The target is acetolactate synthase from Desulfobulbus.

Target sequence: MNTAILRLTVNNHPGVMLQICGLFARRAFNLEGIFCNAIDQGATSCIWLTVDETDKLEQVIKQLAKLEDVLAIEERDDARARIQEMEALMARIA

Starting nanobody, numbered sequentially along the chain: QVQLVESGGGVVQPGRSLRLSCAASGFRFSVTGMGWYRQAPGKQRELVASIDMDGDDTNYADSVKGRFTISRDNSKNTMYLQMNSLKPEDTAVYYCAKQPFYSRPLVFDYWGQGTQVTVSS

Backbone model:
Amino acid sequence: MNTAILRLTVNNHPGVMLQICGLFARRAFNLEGIFCNAIDQGATSCIWLTVDETDKLEQVIKQLAKLEDVLAIEERDDARARIQEMEALMARIA
Amino acid sequence: QVQLVESGGGVVQPGRSLRLSCAASGFRFSVTGMGWYRQAPGKQRELVASIDMDGDDTNYADSVKGRFTISRDNSKNTMYLQMNSLKPEDTAVYYCAKQPFYSRPLVFDYWGQGTQVTVSS
Repeated sequence: MNTAILRLTVNNHPGVMLQICGLFARRAFNLEGIFCNAIDQGATSCIWLTVDETDKLEQVIKQLAKLEDVLAIEERDDARARIQEMEALMARIA
Repeated sequence: QVQLVESGGGVVQPGRSLRLSCAASGFRFSVTGMGWYRQAPGKQRELVASIDMDGDDTNYADSVKGRFTISRDNSKNTMYLQMNSLKPEDTAVYYCAKQPFYSRPLVFDYWGQGTQVTVSS
């Protein structure tokens, strides 16, 4: 399975998650996983996205960057092992 | 691995032009903000110009506005700096820079090896 790990830093405003998920839905990209936690005492959120790596990934990144509340986007393959640990834990409690 | 390779520097007379190129590899250039820094002898490195991923948002140091133009060609993974009406004060090592990730505002933390520009008669 060929996936990319993205880390987003966003303003913690109502509707930001809907905008992000809606973008993927409109482009027919599948989100394999999503983790979201508030940071900076709730002023911003950190969002981890596991996405199918396609020749359109750069297009999705460009569109995420246009969202007013998206402050930063990182490609973080170094976090894959931690993301996989979280996925395994979630599978156990399901 | 990330590489930024500057070229196009040289020795020119005042009033002439140079075009710097920065060949980039090892990262997703088309979604990365870029910039040019320079460092003159005995001075701190300063931001000369910056450009966002699409080329729609450019910024310039006041000392170069109207004379320098930053541009990019995402199909060639290359950024450019057109330097017109060069002055002796423009003498410096010019560095290509990239942001580590997309961010607002643009923040740069990786630089190439630099190319020397010398403006003298």

None of these binders has been made or assayed; all structures and binding effects are predictions.

## Mutant 1: Y102L/R104W

With Y102L/R104W in the binder's CDR3, predicted affinity falls sharply. Y102 originally packs against target A65 and I73, R104 hydrogen-bonds to the target backbone at L67, and their main chains pair with target strand residues I73 and L71, respectively. The mutant has no reliable pose, and neither swap can be blamed alone. The starting design remains the template, the best design so far.

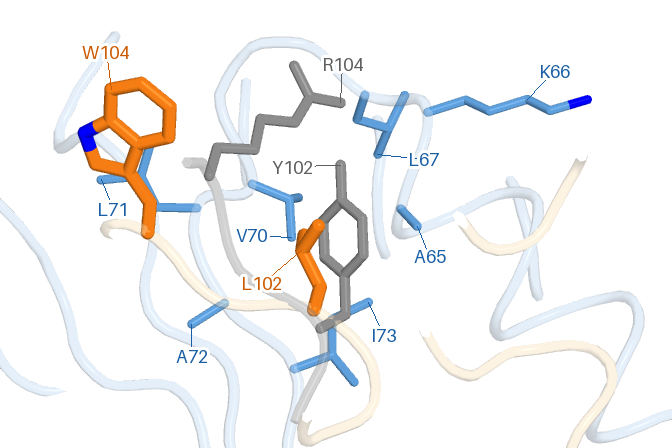
Y102L/R104W, with old side chains gray, new ones orange and target residues, including A65, L67, L71 and I73, blue. Dashes in these pictures mark polar contacts in a single prediction; the text counts only contacts that most of the models share.

## Mutant 2: R28Y/V31D

The CDR1 pair R28Y/V31D is strongly disfavored by the calculation. In the template, R28 forms salt bridges with target E53 and E75, while V31 rests against E58, I61 and K62 of the target helix. No dependable complex emerges. Removing a positive charge and adding a negative one plausibly suits this glutamate-rich patch poorly.

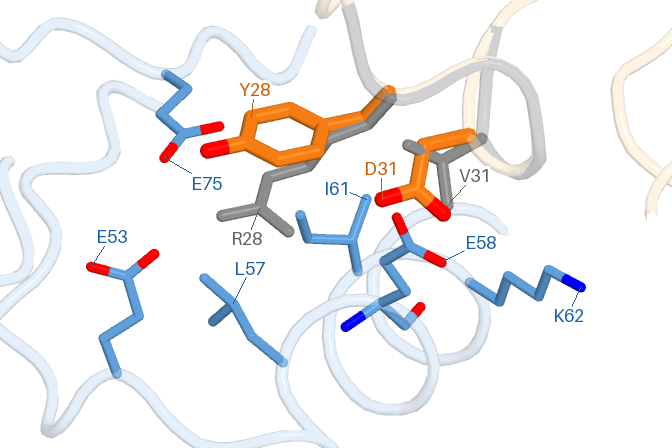
R28Y/V31D laid onto the template's pose, with target E53, E58, I61, K62 and E75.

## Mutant 3: R28E/F101K

R28E/F101K, spanning CDR1 and CDR3, makes predicted binding much weaker. The mutant cannot be placed with confidence, but the old contacts suggest two liabilities. Glutamate at 28 would face the target glutamates that arginine attracts, and lysine at 101 would put a charge where phenylalanine covers hydrophobic target I73.

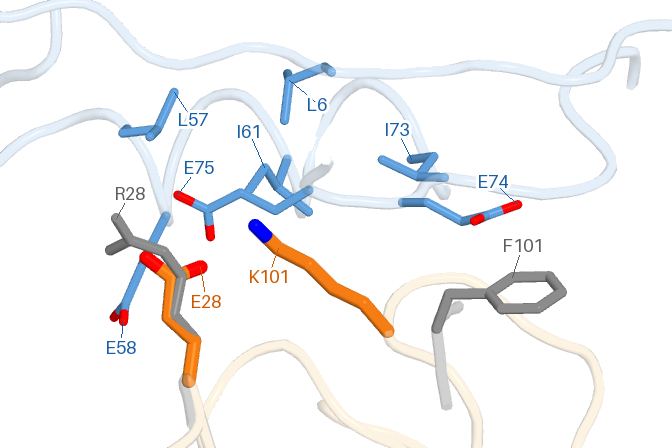
R28E/F101K laid onto the template's pose, with target I61, I73, E74 and E75.

## Mutant 4: P105R

Predicted affinity increases with P105R in CDR3. Neither proline nor arginine keeps a steady hold on the target, so direct contacts do not explain this. Elsewhere, R28 gains packing against target L57 but loses its salt bridge to E53, and binder Y102 picks up target A72. Removing proline's backbone constraint may let the loop settle differently. P105R joins the template.

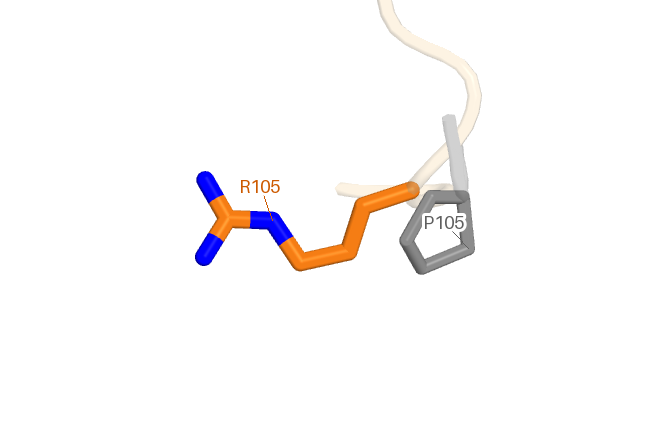
P105R, with no target residue near enough to be drawn.

## Mutant 5: S30Y

S30Y in CDR1 brings a large decrease in predicted affinity. The small serine hydrogen-bonds to target E58, whereas the tyrosine mutant finds no convincing binding arrangement. There may be too little room for a ring beside the target helix.

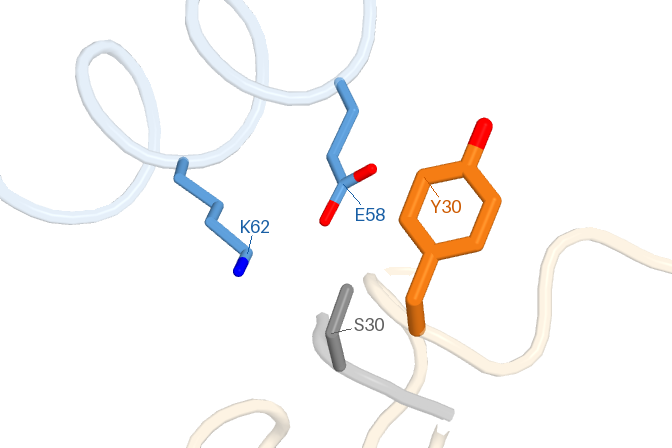
S30Y beside target E58 and K62.

## Mutant 6: S103D

The calculation disfavors S103D in CDR3. Serine only grazes target L71 and A72, while aspartate packs against A72. Binder P100 and F101 gain contacts, and R28 recovers its bridge to target E53 but loses packing on L57, E58 and E75. The larger side chain may shift the binder at a net cost.

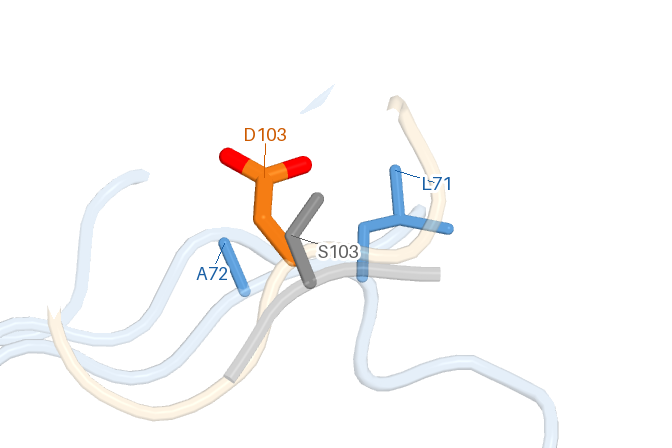
S103D beside target L71 and A72.

## Mutant 7: Y102L

With Y102L alone, predicted binding is far weaker. The template's tyrosine lies against target A65, A72 and I73 and hydrogen-bonds to the backbone of A65 and I73. Leucine yields no trustworthy pose, suggesting that hydrophobicity cannot replace the ring's broad face and reach. This swap is damaging even without R104W, its earlier partner.

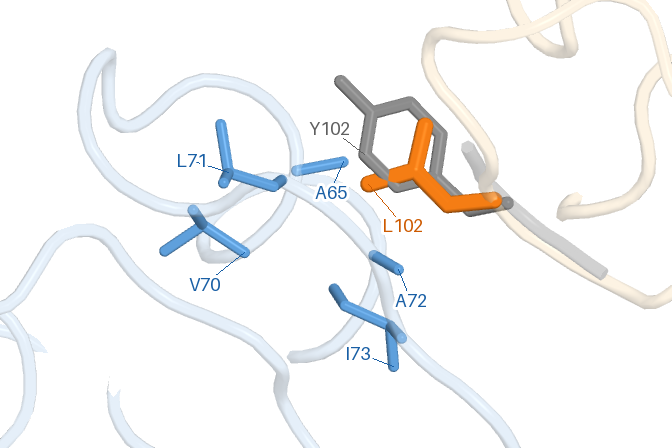
Y102L among target A65, A72 and I73.

## Mutant 8: R104D

Predicted affinity falls with R104D. Arginine hydrogen-bonds to the target backbone at A65, L67 and V70 and packs against E68 and L71. Aspartate keeps only the packing and main-chain bond with L71. It is short and cannot donate side-chain hydrogen bonds to backbone carbonyls, which probably explains the loss.

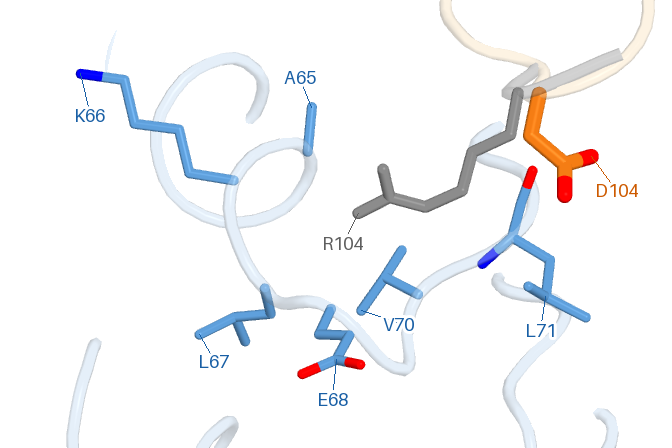
R104D with target A65, L67, E68, V70 and L71.

## Mutant 9: F101L

When F101L enters CDR3, predicted affinity rises. Phenylalanine touches target A72, I73 and E74; leucine keeps the last two, reaches I61 and adds a main-chain hydrogen bond with I73. The smaller side chain seems to fit better between helix and strand. Binder R28 and D54 also gain salt bridges to target E53 and K66, and binder P100 meets target E74, although R28 loses some helix packing. The template now carries F101L/P105R.

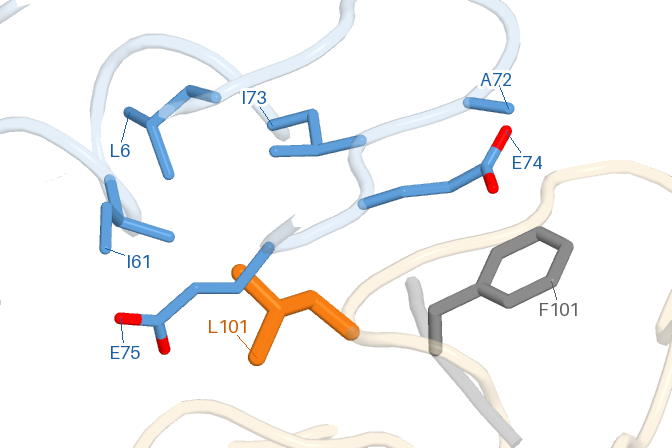
F101L among target I61, A72, I73 and E74.

## Mutant 10: L101N/S103L

For L101N/S103L, predicted affinity decreases steeply. Asparagine retains target E74 but gives up I61 and I73, including the main-chain bond. Leucine at 103 packs against target A72, while binder D54 loses its bridge to target K66. A polar group probably suits the two isoleucines poorly, but added bulk at 103 may also contribute.

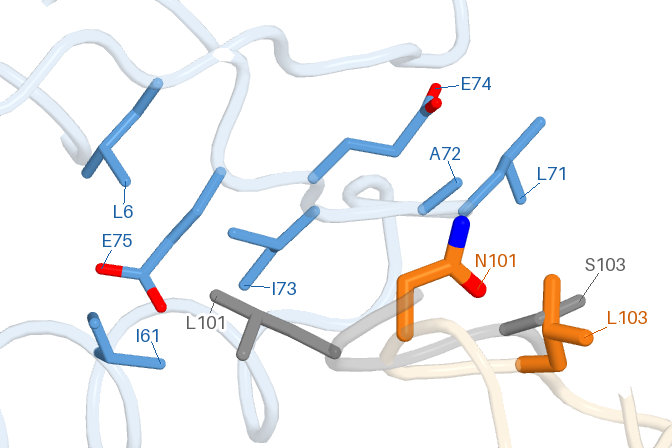
L101N/S103L with target I61, A72, I73 and E74.

## Mutant 11: M53Y/R104H

M53Y/R104H, in CDR2 and CDR3, weakens predicted binding. Binder M53 contacts target K62 and A65, but tyrosine keeps only K62, and neighboring binder D54 loses both salt bridges. Histidine holds target L71 but lacks arginine's bonds to the backbone of L67, E68 and V70. Either set of losses could be responsible.

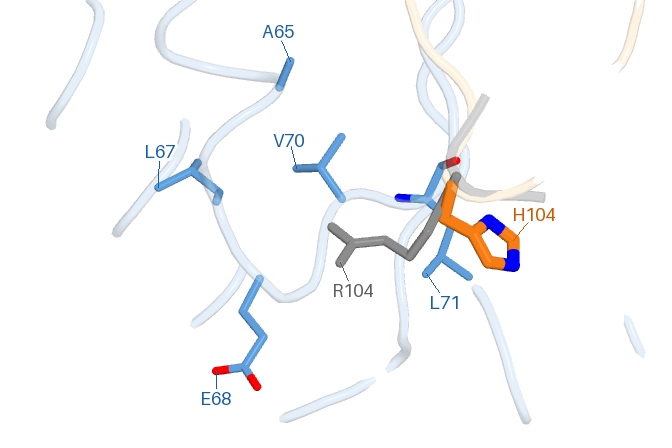
R104H with target L67, E68, V70 and L71.

## Mutant 12: S103V

S103V is heavily disfavored by the calculation. Like serine, valine merely brushes target L71 and A72, so local contacts do not explain the size of the effect. Among other shifts, binder D54 and P100 lose target K66 and E74, respectively. Together with S103D, this suggests that the loop accommodates serine better than larger residues here.

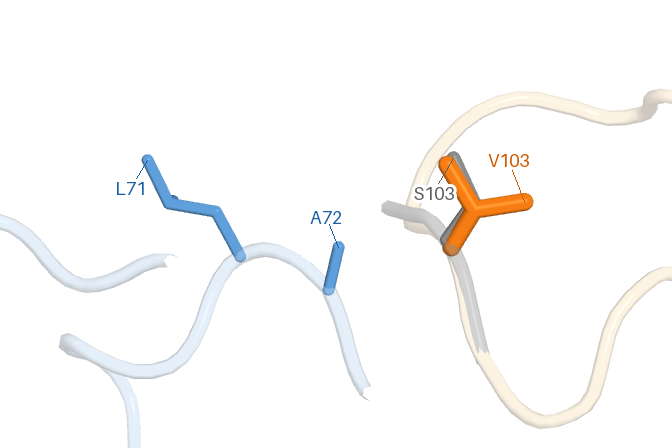
S103V beside target L71 and A72.

## Mutant 13: Y102T

Y102T leaves predicted binding much weaker. Threonine preserves the main-chain bond and packing with target I73 but loses A65, L71 and A72. As with leucine, the likely deficit is the large ring that spans helix and strand; backbone pairing alone appears insufficient.

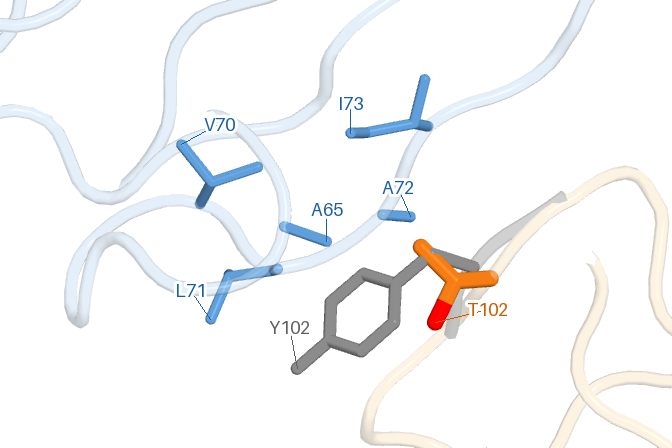
Y102T among target A65, L71, A72 and I73.

## Mutant 14: R104N

With R104N, predicted affinity decreases. Asparagine stays paired with target L71 but loses the E68 packing and the bonds to the backbone of L67, E68 and V70. Since neutral asparagine suffers as well as aspartate, the problem probably goes beyond repulsion to missing length or positive charge.

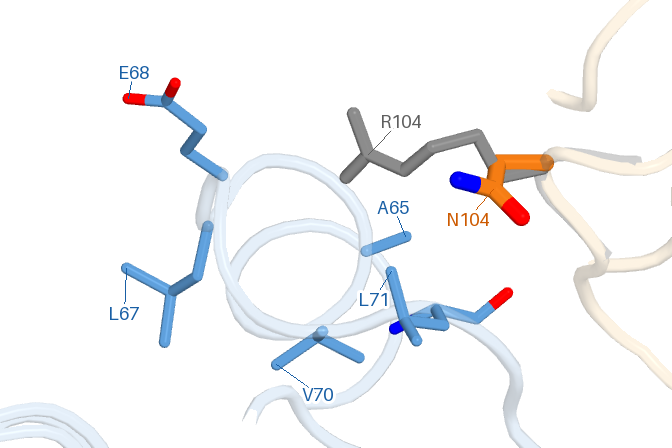
R104N with target L67, E68, V70 and L71.

## Mutant 15: S30G

Predicted affinity is essentially unchanged by S30G, and the template keeps serine. Glycine gives up the hydrogen bond to target E58 and only skims E58 and K62. That bond evidently matters little, which points to bulk as the trouble with S30Y.

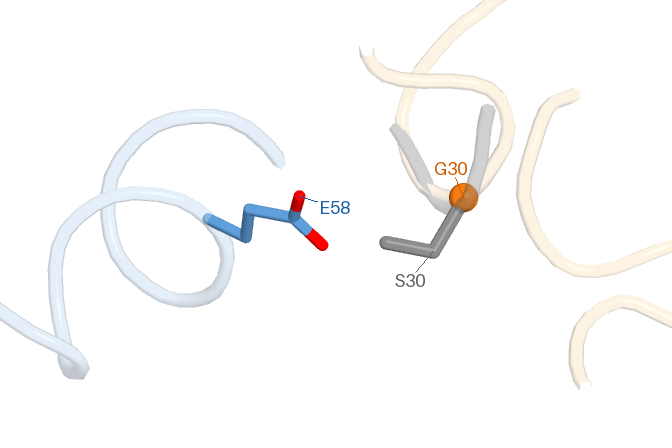
S30G beside target E58.

## Mutant 16: Q99L/R104K

The CDR3 pair Q99L/R104K makes predicted binding stronger. Position 99 has no lasting target contact before or after. Lysine loses arginine's bonds to target L67 and V70, keeps those to the E68 backbone and L71, and adds a salt bridge with E68. That charge pair is a plausible benefit, but an indirect effect of Q99L cannot be excluded. Both swaps enter the template.

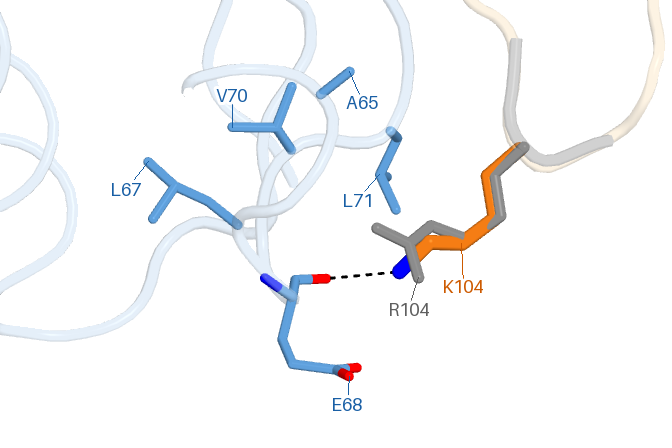
R104K with target L67, E68, V70 and L71.

## What this target wants

The best design carries Q99L/F101L/R104K/P105R, with a confidently modelled interface and much stronger predicted binding than the start.

Final sequence: QVQLVESGGGVVQPGRSLRLSCAASGFRFSVTGMGWYRQAPGKQRELVASIDMDGDDTNYADSVKGRFTISRDNSKNTMYLQMNSLKPEDTAVYYCAKLPLYSKRLVFDYWGQGTQVTVSS

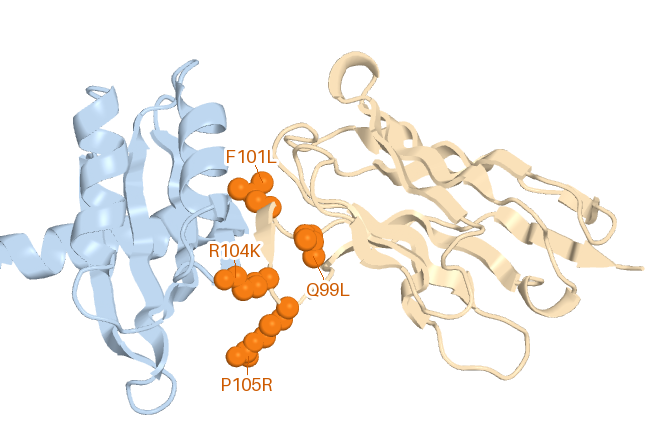
The final complex, with the target pale blue, the binder pale orange and side chains that differ from the start as orange spheres.

The predictions favor a CDR3 that pairs its backbone with the target strand at L71 and I73, through binder positions 101, 102 and 104. Position 101 does best with hydrophobic leucine against target I61 and I73. Position 102 favors tyrosine's broad ring, spanning target A65 and the strand. Position 104 favors a long, positive side chain, lysine or arginine, that reaches the target loop around E68. Off the interface, arginine is preferred to proline at binder 105, while the contribution of L99 is unresolved.

Around this core, binder R28 pairs with target E53 and E75, binder V31 and M53 lie against the helix, and binder D54 bridges to target K62. Keeping this chemistry is consistent with the predictions, although none of these positions is tested alone.

The calculation disfavors a bulky ring at binder position 30, the larger replacements tried for serine at 103, smaller nonaromatic residues at 102 and short side chains at 104. Polar or charged residues at 101, an acid at 31 and loss of the positive charge at 28 also look unfavorable, though that evidence comes only from paired swaps.